# Fitting a nanobody to an archaeal toxin

How can one binder suit a surface that mixes oily side chains, positive charges and exposed backbone? Nonpolar groups need close packing, while polar groups need partners to replace the water they give up. That is the problem at this helix-and-loop site on the cytotoxic translational repressor of an archaeal toxin-antitoxin stability system.

Target sequence: MKMLPAKVISVDELDKDFRVLRRIGLENDFETFKQAVSVEPTRLSGIVRLQGIGEEFYPVYKARKFRCKALNRGGNSGIRVIYTYNPSINEVLIIEIYYKEDKENNDMQRAKKYAIKKN

Starting nanobody (VHH): QVQLQESGGGLVQAGGSLRLSCAASGSLSNVLTMGWYRQAPGKQRELVAAIRSEGDLSYANSVKGRFTISRDNAANTVYLQMNSLKPEDTAVYYCNVLKDPERIGFDSYWGQGTQVTVSS

This is the structural model for those sequences.
Amino acid sequence: MKMLPAKVISVDELDKDFRVLRRIGLENDFETFKQAVSVEPTRLSGIVRLQGIGEEFYPVYKARKFRCKALNRGGNSGIRVIYTYNPSINEVLIIEIYYKEDKENNDMQRAKKYAIKKN
Amino acid sequence: QVQLQESGGGLVQAGGSLRLSCAASGSLSNVLTMGWYRQAPGKQRELVAAIRSEGDLSYANSVKGRFTISRDNAANTVYLQMNSLKPEDTAVYYCNVLKDPERIGFDSYWGQGTQVTVSS
């Protein structure tokens, strides 16, 4: 059986997220995360679906498992990645990355802004 | 921890073939994929081909029909057969193992890379 890995792109606001997180030094860890989500966009271990997006949109996921070597807590680092997957074009869109110690929840306005309507 | 040892790179004329090998050792539990990436000068590293632990294969569109990934489970070795090589295939080729161990988080291991150069 043959699978193409998903293309992974990011929203413009992600640059601001990385500026906030710059001291943590998670760029290489993010590359590993992108590799994993590219292979398993909807079945990645450690994801949950965000509520409140609407059934007319593809699911938006929160990845709660993210190894951050600088924080040295394994997969339960407190780093969260919000993303969605467009199966029509096999593409993952990274919407947000944040540290839960900096804020309790993701930016729901951003998640809704970038949610992708089903065809 | 995983150690990866690549071999088989070199110089070849366009239209030619090469076979890369990657011997994996160390802890191979919780492997999600094994495969090959490549990086040409000035470009980002890109996936070439991968095998999932369940046997499913992935190929980049640019190599489909020309490259074949395979694995020898007994020797923990992954191969990349590269046929009909083009100058655009010139790059350093890296073996990769991606693991998803419980509680540790995703972890990616890379070989040192082997140069493949395709002359016109």

The structures and effects described here come from a prediction model, and no binding was measured. Residues are numbered sequentially along each chain, not by an antibody scheme. Every mutation is in the binder, and each variant is compared with the parent sequence, the best design up to that point.

## Ile104Asp

Ile104 in CDR3 packs against target Arg67 and makes a backbone hydrogen bond with target Gly75. What does an acid do here?

Prediction: The ranking is essentially unchanged, and the parent stays. Asp104 forms a backbone hydrogen bond to target Lys65, perhaps offsetting the lost Arg67 packing and the Gly75 bonds lost by both it and binder Arg103.

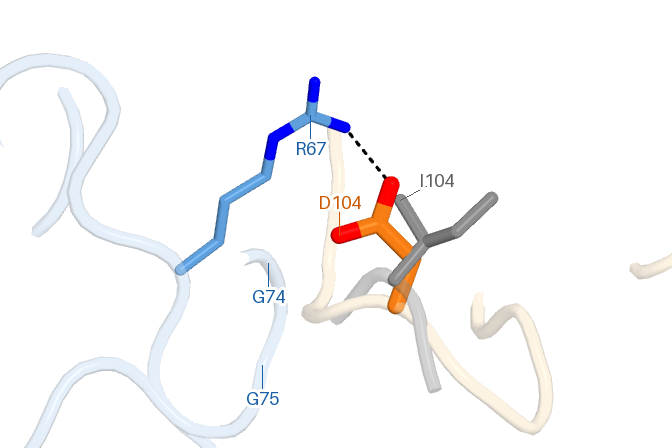
Ile104Asp near target Arg67, Gly74 and Gly75, with the old side chain gray, the new one orange and target residues blue. Throughout, dashed lines are the polar contacts of just the one model drawn; the text goes by what most predictions agree on, which may be fewer bonds.

## Asp107Glu

Asp107 in CDR3 forms salt bridges with target Arg67 and Lys69. Does a longer acid change anything?

Prediction: Computed binding holds steady, so Asp107 remains. Glutamate loses Lys69 but still pairs with Arg67 and also packs against it, suggesting that one salt bridge can suffice.

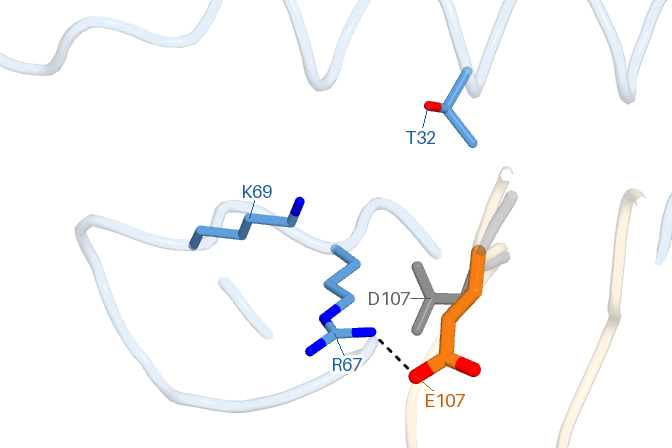
Asp107Glu with target Thr32, Arg67 and Lys69.

## Leu57Phe

Leu57 in CDR2 makes backbone hydrogen bonds with target Met1 and Met3. How does an aromatic ring fare?

Prediction: The variant ranks about level and is not adopted. Phe57 keeps only the Met3 bond. This position binds through its backbone, which may explain why extra bulk adds nothing.

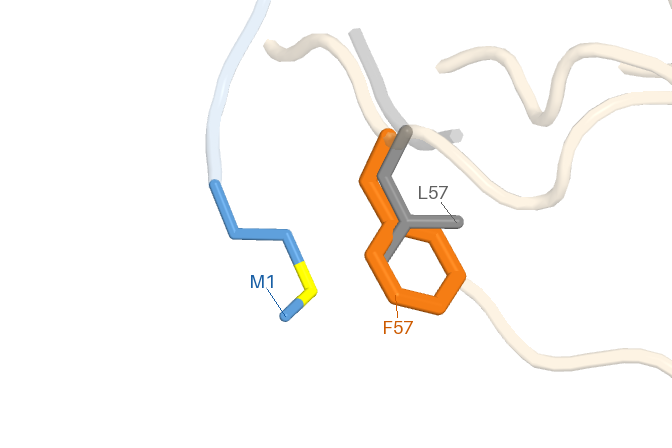
Leu57Phe beside target Met1.

## Arg52Leu and Phe106Tyr

Arg52 in CDR2 pairs with target Glu40, while Phe106 in CDR3 rests on target Ala36 and Leu44. What follows from removing the charge and adding a hydroxyl?

Prediction: Computed binding goes down, and both mutations are dropped. Leu52 trades the salt bridge for packing on target Val39. Tyr106 keeps its packing and adds hydrogen bonds to target Ser45, which may not repay the cost of burying a hydroxyl. Either mutation could be responsible.

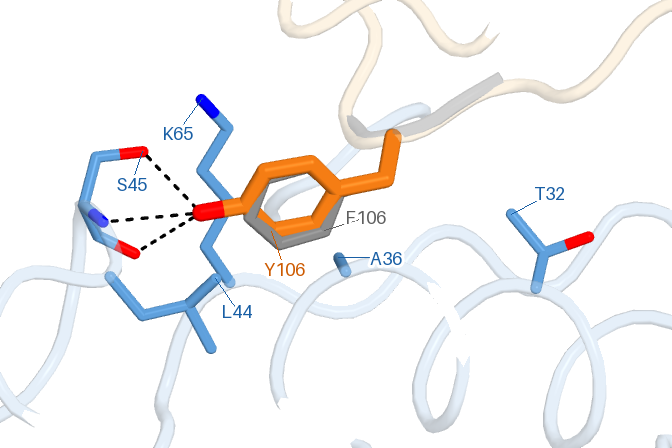
Phe106Tyr among target Thr32, Ala36, Leu44, Ser45 and Lys65.

## Ser58Ala

Ser58 in CDR2 hydrogen-bonds to the backbone of target Met3. What happens without its hydroxyl?

Prediction: There is no real change in rank, and serine stays. Ala58 only grazes target Met3 and Pro5, so the bond seems dispensable in this parent.

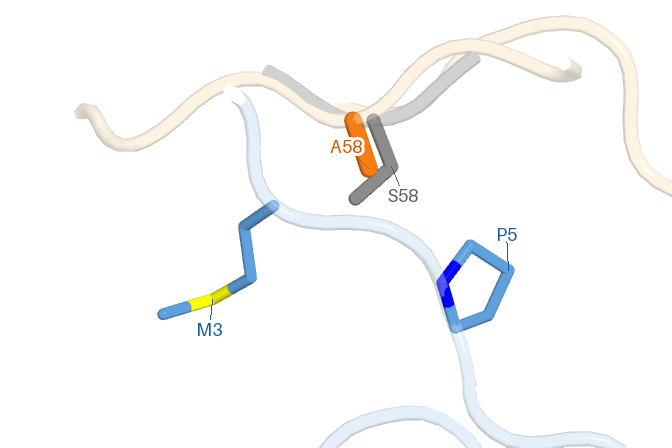
Ser58Ala near target Met3 and Pro5.

## Arg52Tyr

How does tyrosine compare with Arg52 and its salt bridge to target Glu40?

Prediction: Computed binding goes up, and this variant becomes the parent sequence. Tyr52 packs on target Lys2 and Val39 and hydrogen-bonds to the Val39 backbone. Binder Glu54 and Asp56 also engage Lys2, although the bond from binder Leu57 to Met3 and the bridge from Asp107 to Lys69 disappear. A broad ring with a polar tip plausibly suits this mix of hydrocarbon and backbone.

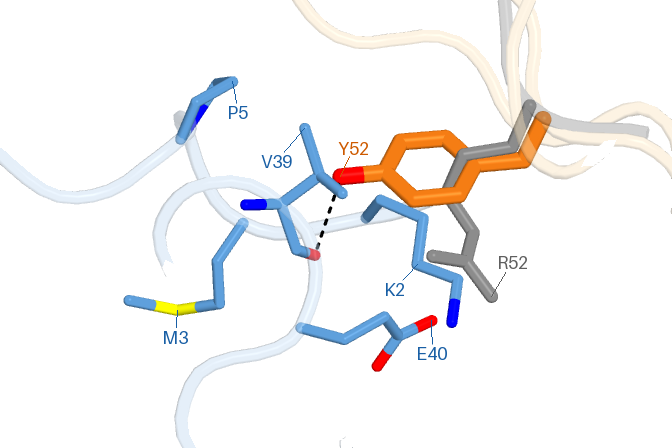
Arg52Tyr with target Lys2, Met3, Pro5, Val39 and Glu40.

## Asp56Asn and Ser58Asp

In CDR2, Asp56 lies against target Lys2, and Ser58 bonds to the target's Met3 backbone. What if the negative charge moves from 56 to 58?

Prediction: The variant ranks far worse and is discarded. Asn56 still touches Lys2, while Asp58 meets target Leu4. Moving an acid from a lysine to an oily neighbour is probably costly, though the two effects cannot be separated.

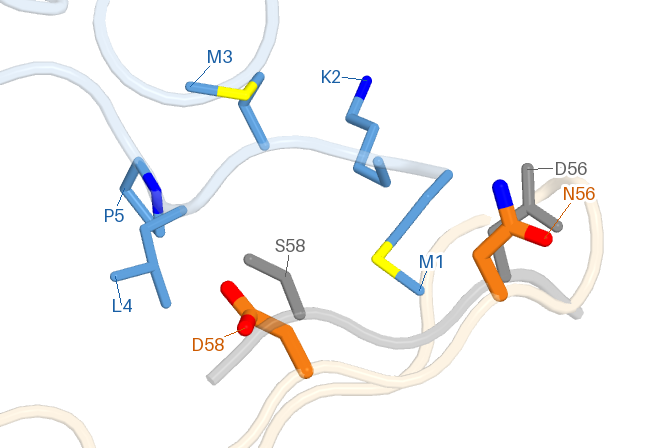
Ser58Asp and Asp56Asn along target Met1 to Pro5.

## Asn96Thr and Phe106Leu

In CDR3, Asn96 hydrogen-bonds to target Gln35, and Phe106 contacts target Ala36, Leu44 and Lys65. How do threonine and leucine compare?

Prediction: Computed binding falls steeply, and the parent is kept. The model cannot place this binder reliably, so its contacts are unknown. Losing the amide, the ring or both may remove an anchor.

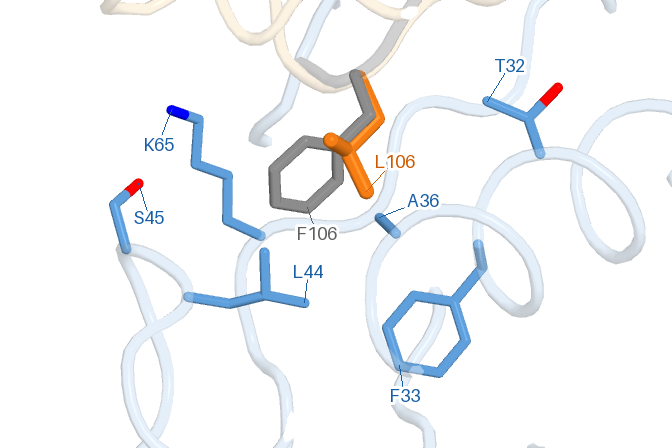
Phe106Leu with target residues including Ala36, Leu44 and Lys65.

## Asp107Pro

Asp107 now bridges to target Arg67 alone. What does proline do in its place?

Prediction: It ranks much worse, so aspartate stays. Pro107 merely brushes target Thr32, and binder Ile104 loses its hold on Arg67 and Gly75. Since glutamate is tolerated, the likely causes are the missing charge and proline's constraint on the loop.

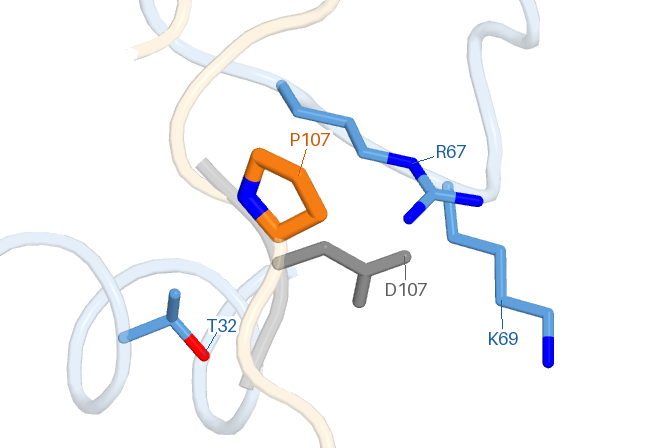
Asp107Pro near target Thr32, Arg67 and Lys69.

## Thr33Ser and Leu57Thr

Thr33 in CDR1 packs on target Val39, while Leu57 now has only glancing contact with target Met1 and Lys2. What comes of shrinking both?

Prediction: The pair ranks better and is carried forward. Thr57 makes a backbone hydrogen bond with Lys2, and binder Ser58 settles against target Leu4. Ser33 hardly reaches Val39, binder Leu32 loses its packing, and binder Tyr37 loses its bond to target Gln35. Threonine's preference for extended backbone may help at 57, but neither mutation is tested alone.

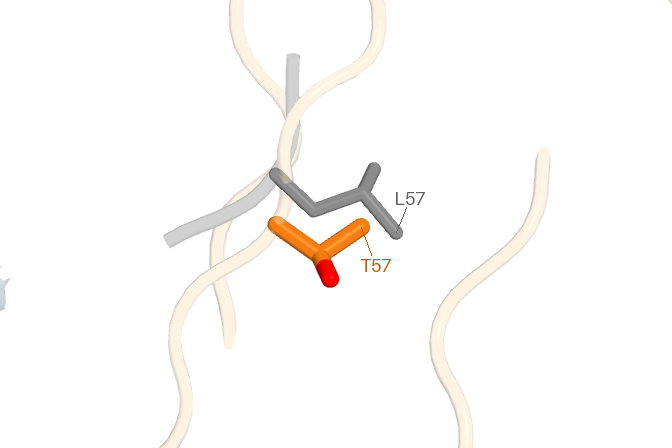
Leu57Thr, with no target residue close enough to be drawn.

## Glu54Arg

Glu54 in CDR2 has no lasting target contact in this parent. Does reversing its charge matter?

Prediction: Computed binding stays about the same, and Glu54 is retained. Arg54 lies close to the like charge of target Arg43, but surrounding water may soften the repulsion.

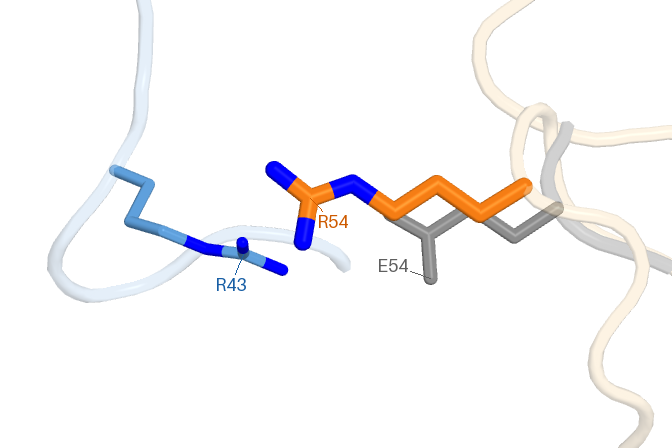
Glu54Arg beside target Arg43.

## Asp100Thr and Ile104Ser

In CDR3, Asp100 hydrogen-bonds to target Ser45 and pairs with target Lys65, while Ile104 contacts target Arg67 and Gly75. What do two small hydroxyl side chains do?

Prediction: A large drop in computed binding leaves the parent in place. Thr100 loses the salt bridge and scarcely touches Ser45. Ser104 keeps the Gly75 backbone bond but loses the Arg67 packing. The earlier tolerance of Asp104 points toward position 100 as the main cause, without isolating it.

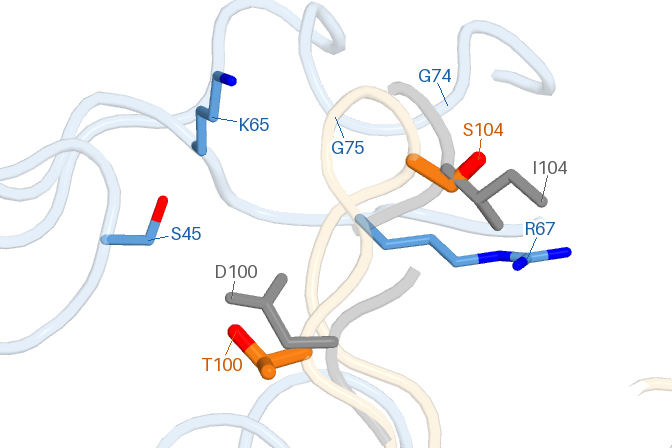
Ile104Ser and Asp100Thr with target Ser45, Lys65, Arg67, Gly74 and Gly75.

## Ser58Ala

Ser58 now packs on target Leu4. How does alanine fare in this setting?

Prediction: This time it ranks worse, and serine is kept. Ala58 also packs on Leu4, so the contacts do not explain the decline. A mutation that is neutral in one parent can matter in another.

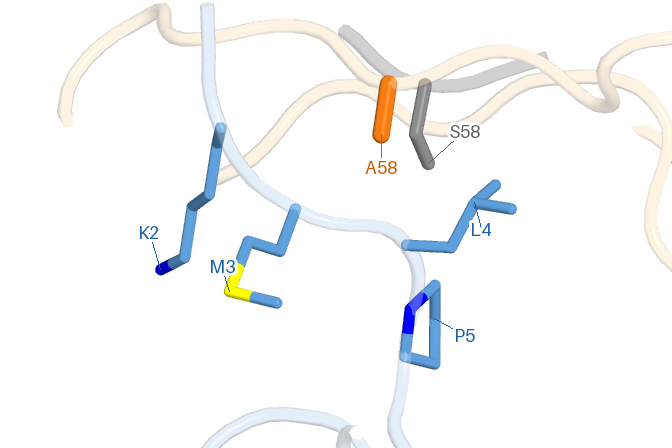
Ser58Ala alongside target Lys2, Met3, Leu4 and Pro5.

## Ser33Met

Ser33 makes only faint contact with target Val39. What does a longer, nonpolar side chain do?

Prediction: Computed binding rises, and Met33 joins the parent sequence. It packs on Val39, and binder Tyr37 regains its hydrogen bond to target Gln35. Flexible methionine probably fills space that serine leaves empty.

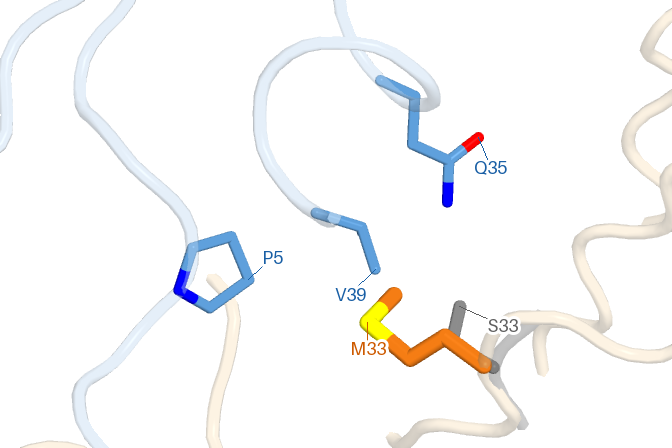
Ser33Met with target Pro5, Gln35 and Val39.

## Glu102Gly

Glu102 in CDR3 has no consistent partner on the target. What if its side chain is removed?

Prediction: The variant ranks much like its parent, which stays. Gly102 gains a backbone hydrogen bond to target Lys65, while binder Phe106 loses contact with target Phe33. These changes may cancel.

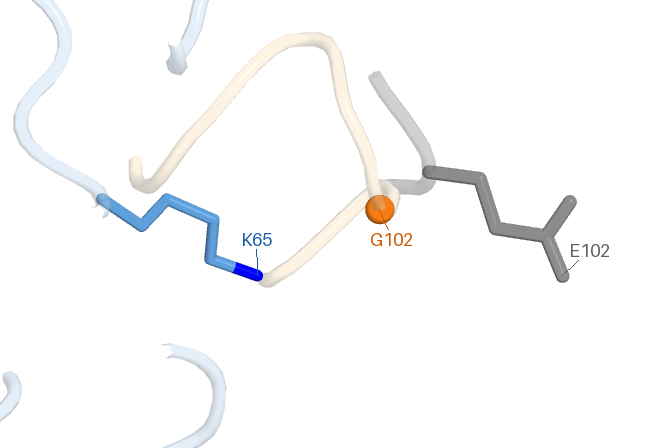
Glu102Gly near target Lys65.

## Arg103Pro and Asp107Glu

In CDR3, Arg103 bonds backbone to backbone with target Gly75, and Asp107 pairs with target Arg67. How do proline and glutamate fare together?

Prediction: Computed binding is effectively unchanged, and neither is adopted. Both interactions survive. Proline lacks a backbone NH, so position 103 presumably bonds through its carbonyl, with little need for the arginine side chain.

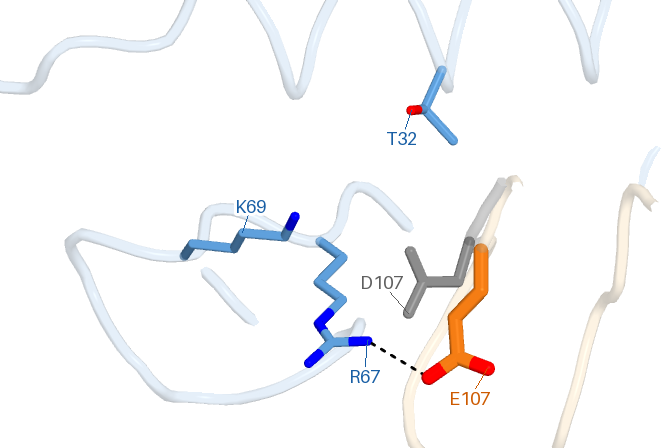
Asp107Glu with target Thr32, Arg67 and Lys69.

## What does this target want from a binder?

The best design carries Thr33Met, Arg52Tyr and Leu57Thr. It ranks far better than the start, with a confidently predicted interface.

Final sequence: QVQLQESGGGLVQAGGSLRLSCAASGSLSNVLMMGWYRQAPGKQRELVAAIYSEGDTSYANSVKGRFTISRDNAANTVYLQMNSLKPEDTAVYYCNVLKDPERIGFDSYWGQGTQVTVSS

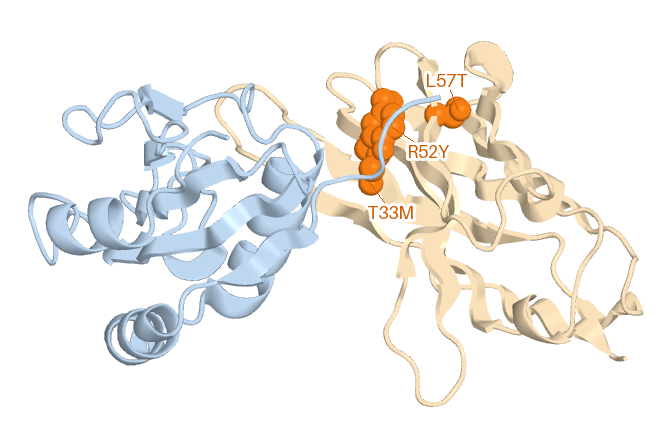
The final complex, with the target pale blue, the binder pale orange and side chains that differ from the start as orange spheres.

The predictions favor covering target Val39 with methionine at binder position 33 and tyrosine at 52. Along the target's N-terminus, they favor Asp56 against Lys2, Thr57 pairing with the backbone, and serine at 58 against Leu4.

On the target's helix, binder Tyr37, Asn96 and Ser108 offer hydrogen bonds to Gln35, while Leu98 and the Phe106 ring cover Ala36. The target's positive patch appears to want acids: Asp100 for Lys65, and aspartate or glutamate at 107 for Arg67. The support for positions 56, 96, 100 and 106 comes only from paired mutations. Binder positions 54, 102 and 103 look more permissive.

The predictions argue against proline at 107, alanine at 58 once it meets Leu4, shifting the acid from 56 to 58, replacing Asn96 and Phe106 together, and stripping Asp100 and Ile104 together. They also show that new hydrogen bonds do not guarantee a better design.